# Fitting a minibinder to a Prevotella zinc ribbon protein

The binder covers a largely helical surface, bordered by loops and a little strand, on a recombinase zinc beta ribbon domain-containing protein from Prevotella. It is an 85-residue minibinder with three helices.

Target sequence: MELIEETNPIARKDYICDLCGRIISKGQRYRRQFIRDDSSEVWSFKGHEECCELTSIIDFSDYYEGVDCDAFEESIINYVQEYHQGAEDIIKVALQNRNYYGLVKMILAELKEKGIKHIKLIG

Starting binder: GSKKVFSKEELYKRIDEDLEILRSAYERVKGKDPEKAKEVDRVLEKVHDAYIPLRLGKVSLEEASNRLIEIKKIVEEIQEYLKKQ

This is the structural model for those sequences.
């Protein structure tokens, strides 16, 4: 895969984050990428800055075809199950309301507080 | 102090009530009024953002109470909108 372009523009309208599935609101800074694969197909990616930062910290080496929304969701669930035992109900609330972005922000804040730059989650 | 501070159990009850109201509101408007649906969805996000730190013990009951009181005003406006439809 070849990264053609990566920018961090201000959203001119509402978009959907390709990682967490939540809205990127007009006026919010986000990550945009254009990627060309070996078959010359060009793919576009839009993601919250927080979601993208989390993908740079969580080890996704076992996901040979890259990180999609299902792999991203699985990583969030695995983090809560490992590091917040007894409070796993926060996953159920997020699933019921399709709002994983709040969990992304929490996880990222915890990892930054602890100075963790790389973490492998075991499901 | 004159500020109202709710127990953790009362805060969870308020959160559950708000989420139920907002989920119902979202489903009712999403096929009819996309801008209202986005408004409801943003309030859902605010409730989740209040819930997570409360559930994890990272905010005081006073701070959580203040945040949820503010959120409730918005939820009540949405409820009144739906009653008039």
């Amino acid at each position: 895969m070849e990264l053609i372009e990566e920018t961090n523009p201000i959203a001119r309208k509402d978009y959907i984050c390709d990682l967490c599935g939540r809205i990127i609101s007009k006026g919010q800074r986000y990550r945009r990428q254009f990627i060309r694969d070996d078959s010359s197909e060009v793919w576009s990616f839009k993601g919250h800055e927080e979601c993208c930062e989390l993908t740079s910290i969580i080890d996704f080496s076992d996901y040979y075809e890259g990180v999609d929304c299902d792999a991203f969701e699985e990583s969030i669930i695995n983090y809560v199950q490992e590091y917040h035992q007894g409070a796993e109900d926060i996953i159920k609330v997020a699933l019921q309301n399709r709002n994983y972005y709040g969990l992304v922000k929490m996880i990222l804040a915890e990892l930054k507080e602890k100075g963790i730059k790389h973490i492998k989650l075991i499901g | 102090g004159s500020k109202k501070v709710f127990s953790k159990e009362e805060l969870y009850k308020r959160i559950d009530e708000d989420l139920e109201i907002l989920r119902s509101a979202y489903e009712r408007v999403k096929g009819k009024d996309p801008e209202k649906a986005k408004e409801v969805d943003r309030v859902l996000e605010k409730v989740h953002d209040a819930y997570i730190p409360l559930r994890l013990g990272k905010v005081s009951l006073e701070e959580a109470s203040n945040r949820l009181i503010e959120i409730k005003k918005i939820v009540e406006e949405i409820q009144e909108y739906l009653k008039k439809q």

All structures, and all verdicts on binding, come from computation rather than measurement. Each candidate is made from the running best and compared with it. Substituted residues belong to the binder, and their contact partners to the target.

## Candidate 1

Problem: Binder His48, in helix 2, touches target Val93 and hydrogen-bonds to Asn97 and Asn99. Binder Asp16 and Ile74 have no steady partners. What do D16K, H48W and I74K do?

Solution: Predicted binding is greatly improved, making this the running best. The pose shifts. Trp48 lies against target Ala94, Asn99, Gly102 and Leu103, while Lys16 meets Val93 and forms a salt bridge with Asp89. Lys74 makes no steady contact. Binder Tyr12 and Ile15 now reach target Ile90. The broad indole ring and added helix 1 contacts plausibly help, though no substitution is tested alone.

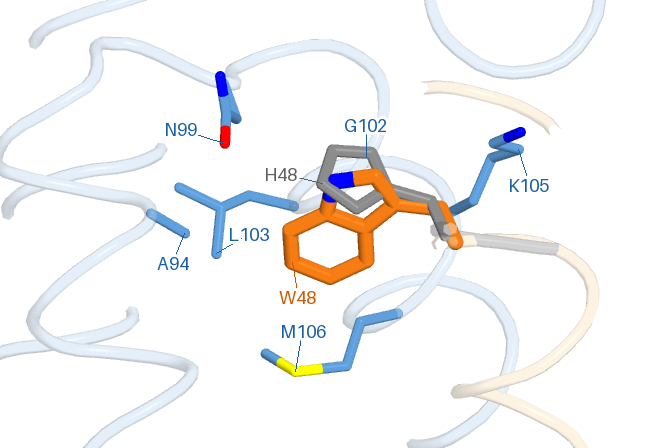
H48W near target Ala94, Asn99, Gly102 and Leu103, with the old binder laid onto the new pose, the old side chain gray, the new one orange and target residues blue. In every panel, a dashed line is a polar contact in that particular model; the description keeps to bonds found in a majority of the models.

## Candidate 2

Problem: Binder Leu19 grazes target Ile90, Val93, Asn97 and Asn99. Asp41 pairs with target Arg22 and touches Ile23, and Ile52 rests on target Lys105 and Met106. How do L19I, D41S and I52E fare?

Solution: This candidate is expected to be a much weaker binder, and no reliable pose emerges. Placing a charge against target Met106 may be costly.

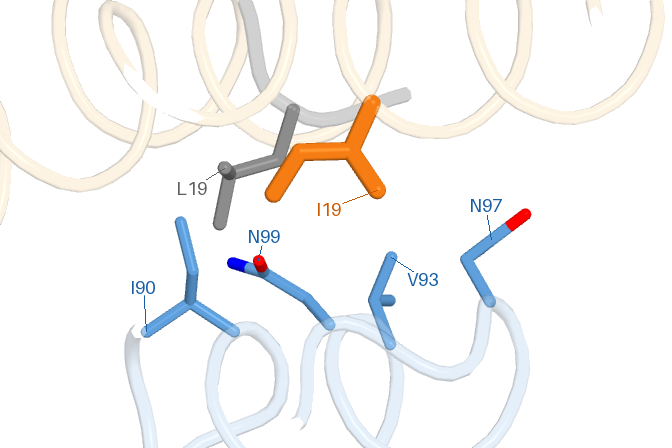
L19I with target Ile90, Val93, Asn97 and Asn99.

## Candidate 3

Problem: Beside the lightly engaged Leu19, binder Glu20 touches target Val93. In helix 2, Asp49 forms a salt bridge with target Lys105. What follows from L19I, E20Y and D49A?

Solution: Predicted binding is sharply reduced. Ile19 remains marginal, Tyr20 only brushes target Asn97, and Ala49 has no steady partner. Losing both the bridge and some packing probably hurts.

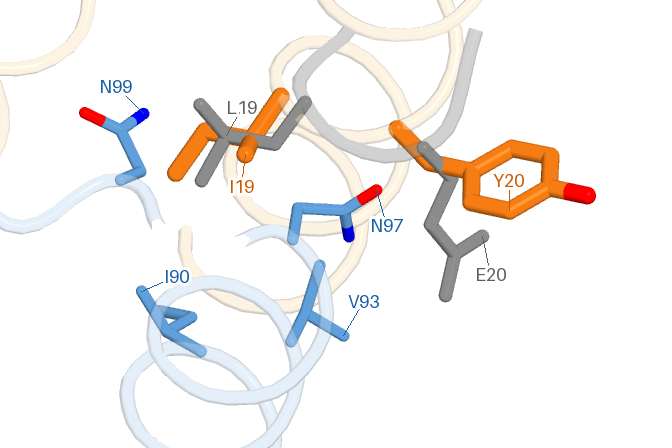
L19I and E20Y with target Ile90, Val93, Asn97 and Asn99.

## Candidate 4

Problem: Binder Glu45 touches target Tyr101 and pairs with Lys105, while Trp48 covers the patch around target Gly102. What is the effect of E45D and W48L?

Solution: The pair is predicted to impair binding severely. The shorter Asp45 loses both partners, and Leu48 keeps target Ala94, Asn99 and Gly102 but misses Leu103. Both side chains may lack the necessary reach.

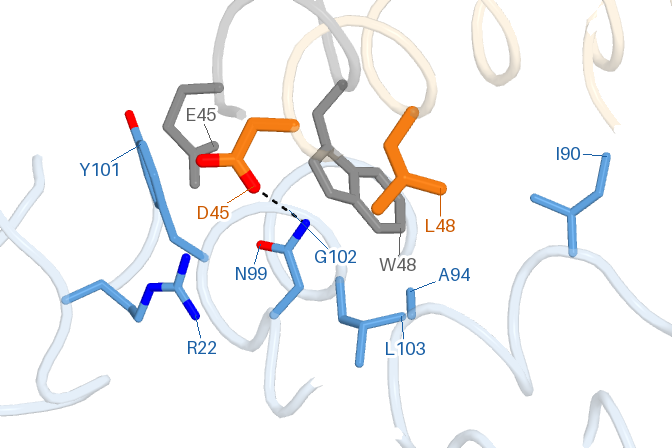
W48L and E45D with target Ala94, Asn99, Tyr101, Gly102 and Leu103.

## Candidate 5

Problem: In helix 1, binder Tyr12 rests on target Ile90 and Glu20 on Val93. What happens with Y12W and E20K?

Solution: Predicted binding is reduced. Both new residues keep those partners, but binder Lys16 loses target Val93. The contacts explain little beyond that.

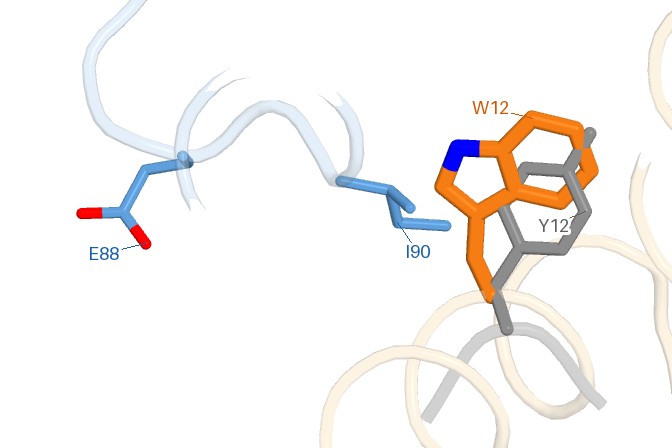
Y12W with target Glu88 and Ile90.

## Candidate 6

Problem: Binder Asp41 engages target Arg22 and Ile23, and Trp48 reaches as far as target Leu103. How does D41Q combine with W48L?

Solution: A far weaker binder is expected. Gln41 retains only Ile23, and Leu48 again misses Leu103. Two poor results with leucine suggest that this patch suits a larger ring.

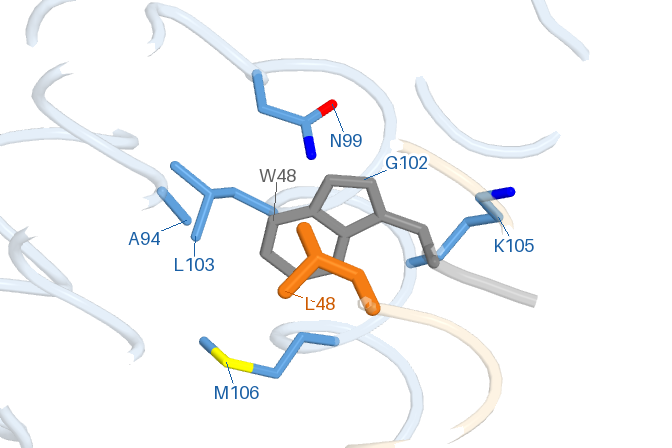
W48L with target Ala94, Asn99, Gly102 and Leu103.

## Candidate 7

Problem: Binder Ile15 lies against target Ile90, and Asp41 pairs with target Arg22. What comes of I15V and D41Y?

Solution: Predicted binding is heavily reduced. Val15 still touches Ile90, and Tyr41 leans on Arg22 and Ile23. Elsewhere, binder Asp49 loses its bridge to target Lys105, so the bulky ring may disturb how helix 2 sits.

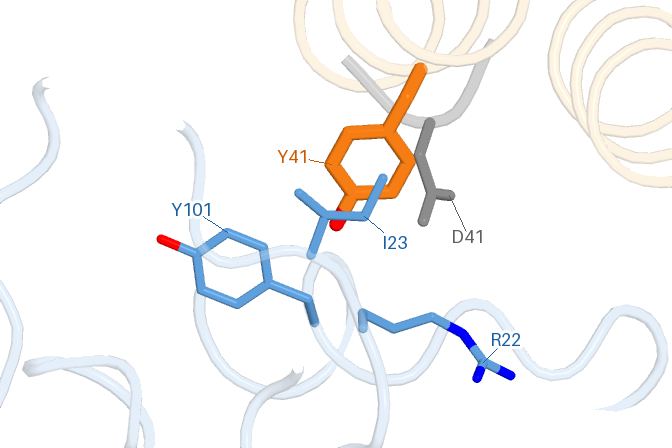
D41Y with target Arg22, Ile23 and Tyr101.

## Candidate 8

Problem: Binder Lys38 touches target Asp14 and Ile23, while Asp49 pairs with target Lys105. How do K38I and D49E affect binding?

Solution: They are predicted to impair it. Ile38 keeps only Ile23, and Glu49 finds no steady partner despite retaining the charge. The bridge seems to depend on side-chain length too.

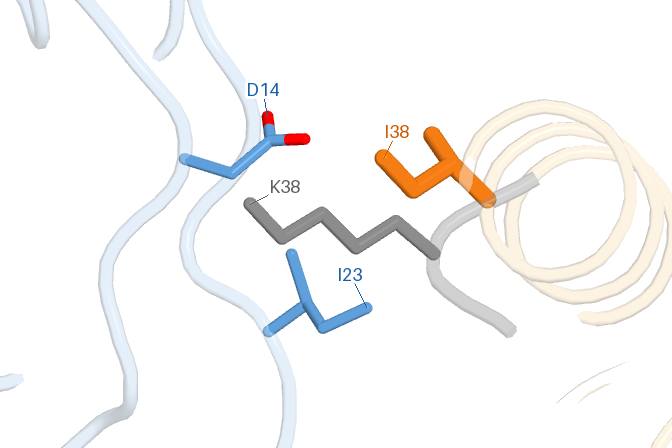
K38I with target Asp14 and Ile23.

## Candidate 9

Problem: Binder Arg55 forms salt bridges with target Glu88 and Glu110 and touches Met106. Lys72, in helix 3, has no steady partner. What do R55K and K72R bring?

Solution: This candidate is expected to be a stronger binder and becomes the running best. Lys55 keeps all three partners, its positive charge suiting the two glutamates, and Arg72 stays off the interface. The contacts do not account for the gain.

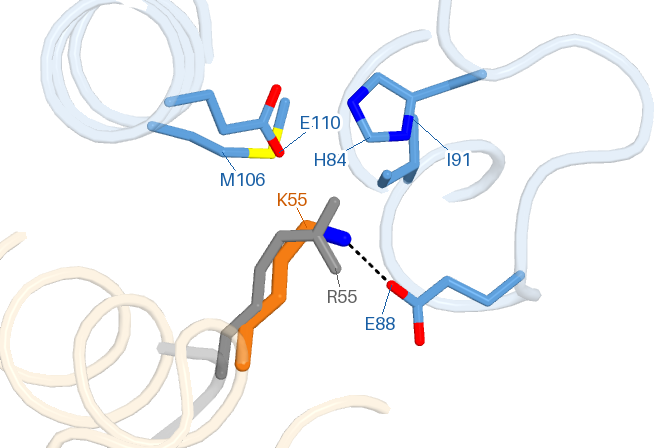
R55K with target Glu88, Met106 and Glu110.

## Candidate 10

Problem: Binder Ile52 rests on target Lys105 and Met106, Lys55 bridges target Glu88 and Glu110, and loop residue Lys58 skims target Glu113. What results from I52L, K55E and K58E?

Solution: Predicted binding is drastically reduced, with no dependable pose. Two new acids aimed at target glutamates probably cause repulsion, and leucine's different branching may also matter.

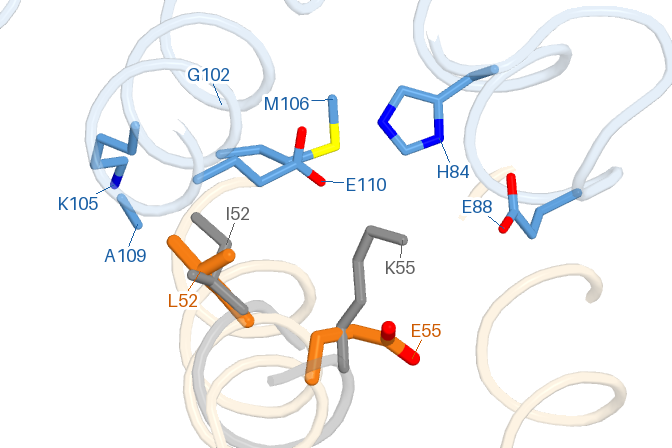
I52L and K55E with target Glu88, Lys105, Met106 and Glu110.

## Candidate 11

Problem: Binder Leu19 now touches target Val93 and has a backbone hydrogen bond with Asn97. Glu45 engages target Tyr101 and Lys105. What about L19F and E45N?

Solution: Predicted binding is essentially unchanged, and the running best stays. Phe19 meets Ile90 instead, while Asn45 keeps Tyr101 without the salt bridge. That bridge may be dispensable, unless the phenylalanine compensates.

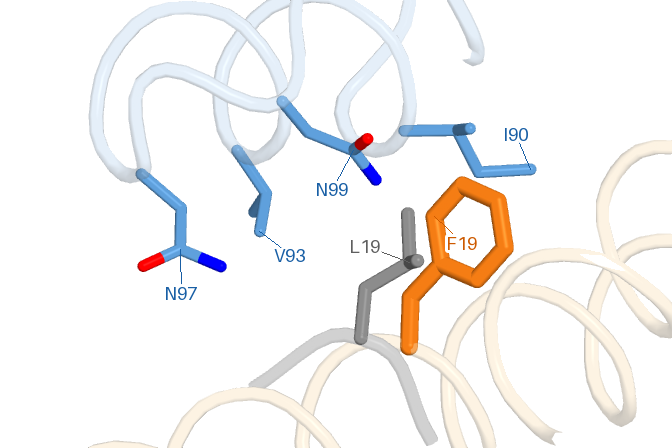
L19F with target Ile90, Val93, Asn97 and Asn99.

## Candidate 12

Problem: Binder Ile15 contacts target Ile90, and Arg42 pairs with target Asp14. Where do I15M and R42W lead?

Solution: A weaker binder is expected. Met15 hardly reaches Ile90, and Trp42 has no steady partner. Looser packing or the lost charge pair could be responsible.

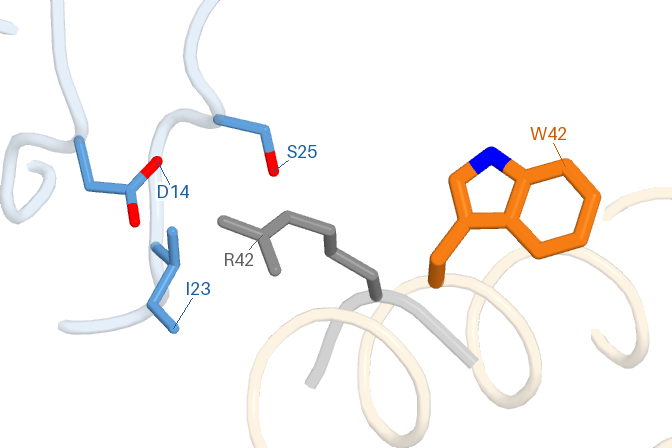
R42W with target Asp14, Ile23 and Ser25.

## Candidate 13

Problem: Binder Arg42 bridges to target Asp14, and Ile52 sits on target Lys105 and Met106. How do R42E and I52F perform?

Solution: They are predicted to impair binding greatly, leaving no trustworthy pose. Glu42 may repel Asp14, and Phe52 may crowd the target helix. All three replacements of Ile52 coincide with an uncertain pose, though each comes with other substitutions.

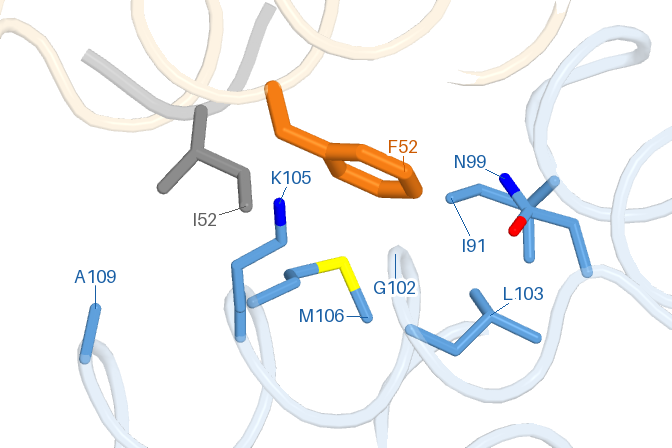
I52F with target Gly102, Lys105, Met106 and Ala109.

## Candidate 14

Problem: Binder Ile15 touches target Ile90, and Leu56, in helix 2, covers target Ala109. What do I15L and L56A change?

Solution: Predicted binding is much reduced. Leu15 only grazes Ile90, which binder Tyr12 also loses, and Ala56 merely brushes target Glu113. Thinner hydrophobic packing at two sites is the likely cost.

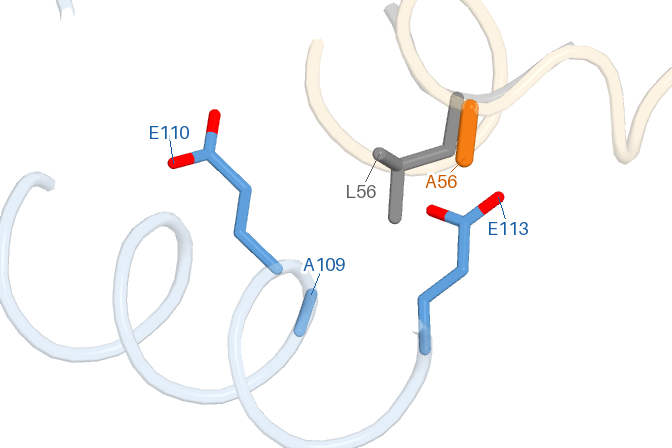
L56A with target Ala109, Glu110 and Glu113.

## Candidate 15

Problem: Binder Tyr12 lies on target Ile90, while Asp41 pairs with target Arg22 and touches Ile23. What is the outcome of Y12F and D41V?

Solution: Predicted binding is improved, and both substitutions enter the running best. Phe12 keeps Ile90, and Val41 lightly touches target Ile23 and Ser25. The salt bridges to target Arg22 and Asp14 both disappear, so neither seems essential. Less polar side chains may suit the two isoleucines, but the contacts show no clear gain.

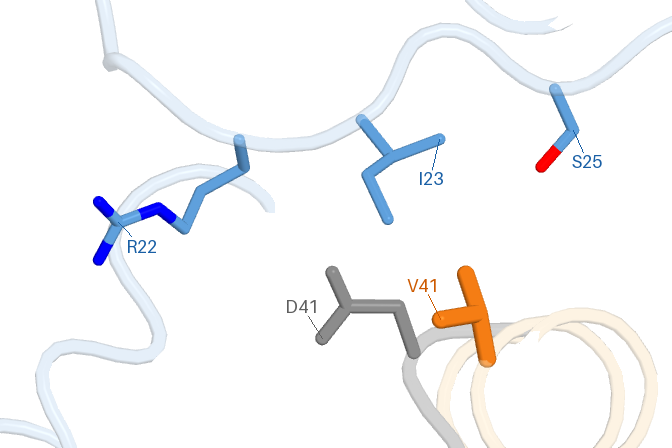
D41V with target Arg22, Ile23 and Ser25.

## Candidate 16

Problem: Binder Lys38 touches target Asp14, and Val41 skims target Ile23 and Ser25. How does the design respond to K38Y and V41K?

Solution: It is expected to be a much weaker binder. Tyr38 scarcely meets Asp14 or Ile23, and Lys41 has no steady partner, perhaps repelled by target Arg22. Binder Trp48 gains contacts, but packing on target Val93 and Tyr101 is lost.

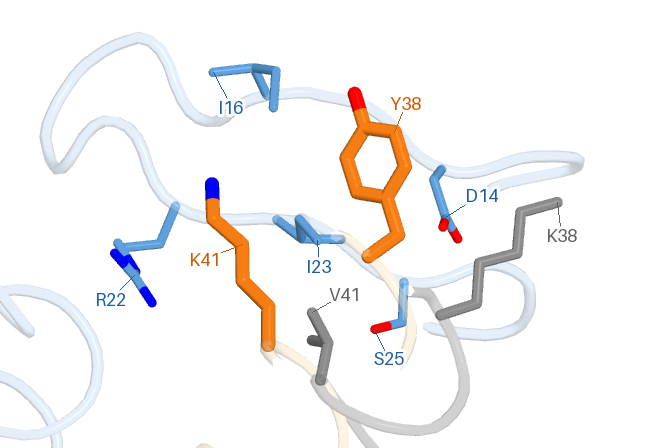
K38Y and V41K with target Asp14, Arg22, Ile23 and Ser25.

## Candidate 17

Problem: Binder Leu19 lightly touches target Ile90, Val93, Asn97 and Asn99, and Asp49 pairs with target Lys105. What do L19Y and D49T produce?

Solution: Predicted binding is strongly reduced. Tyr19 packs against Ile90, Val93 and Ala94 and hydrogen-bonds to Asn99, but binder Phe12, Lys16 and Trp48 each lose a partner. Thr49 loses the bridge. The tyrosine may displace its neighbours, and every replacement of Asp49 accompanies a setback.

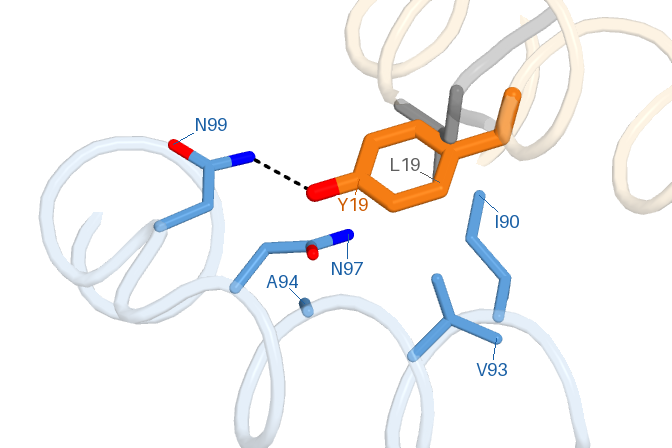
L19Y with target Ile90, Val93, Ala94 and Asn99.

## What this target wants from a binder

The overall best is candidate 15, carrying Y12F, D16K, D41V, H48W, R55K, K72R and I74K. Its interface is confidently modelled, and it is expected to be a far stronger binder than the starting design.

Final binder: GSKKVFSKEELFKRIKEDLEILRSAYERVKGKDPEKAKEVVRVLEKVWDAYIPLKLGKVSLEEASNRLIEIRKKVEEIQEYLKKQ

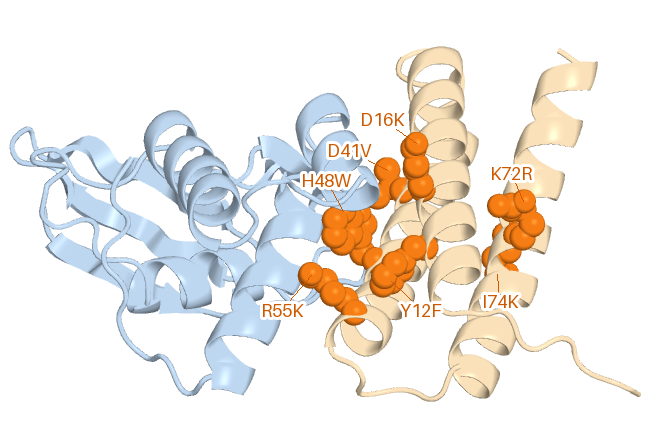
The final complex, with the target pale blue, the binder pale orange and side chains that differ from the start as orange spheres.

Because substitutions come in groups, preferences at single positions are inferences. The predictions favor a hydrophobic centre: binder Trp48 over target Ala94, Gly102 and Leu103, Ile52 on target Met106, and Leu56 on target Ala109. From helix 1, they favor Phe12 and Ile15 against target Ile90.

Around that centre, they favor complementary charges of suitable length: binder Lys16 at target Asp89, Asp49 at target Lys105, and Lys55 between target Glu88 and Glu110. Near target Asp14 and Ile23, binder Lys38 and a small Val41 fare well.

The predictions disfavor shrinking binder Trp48 or Leu56, replacing Ile15, Asp49 or Ile52, putting long or bulky side chains at position 41, and pointing acids at the target's acidic residues.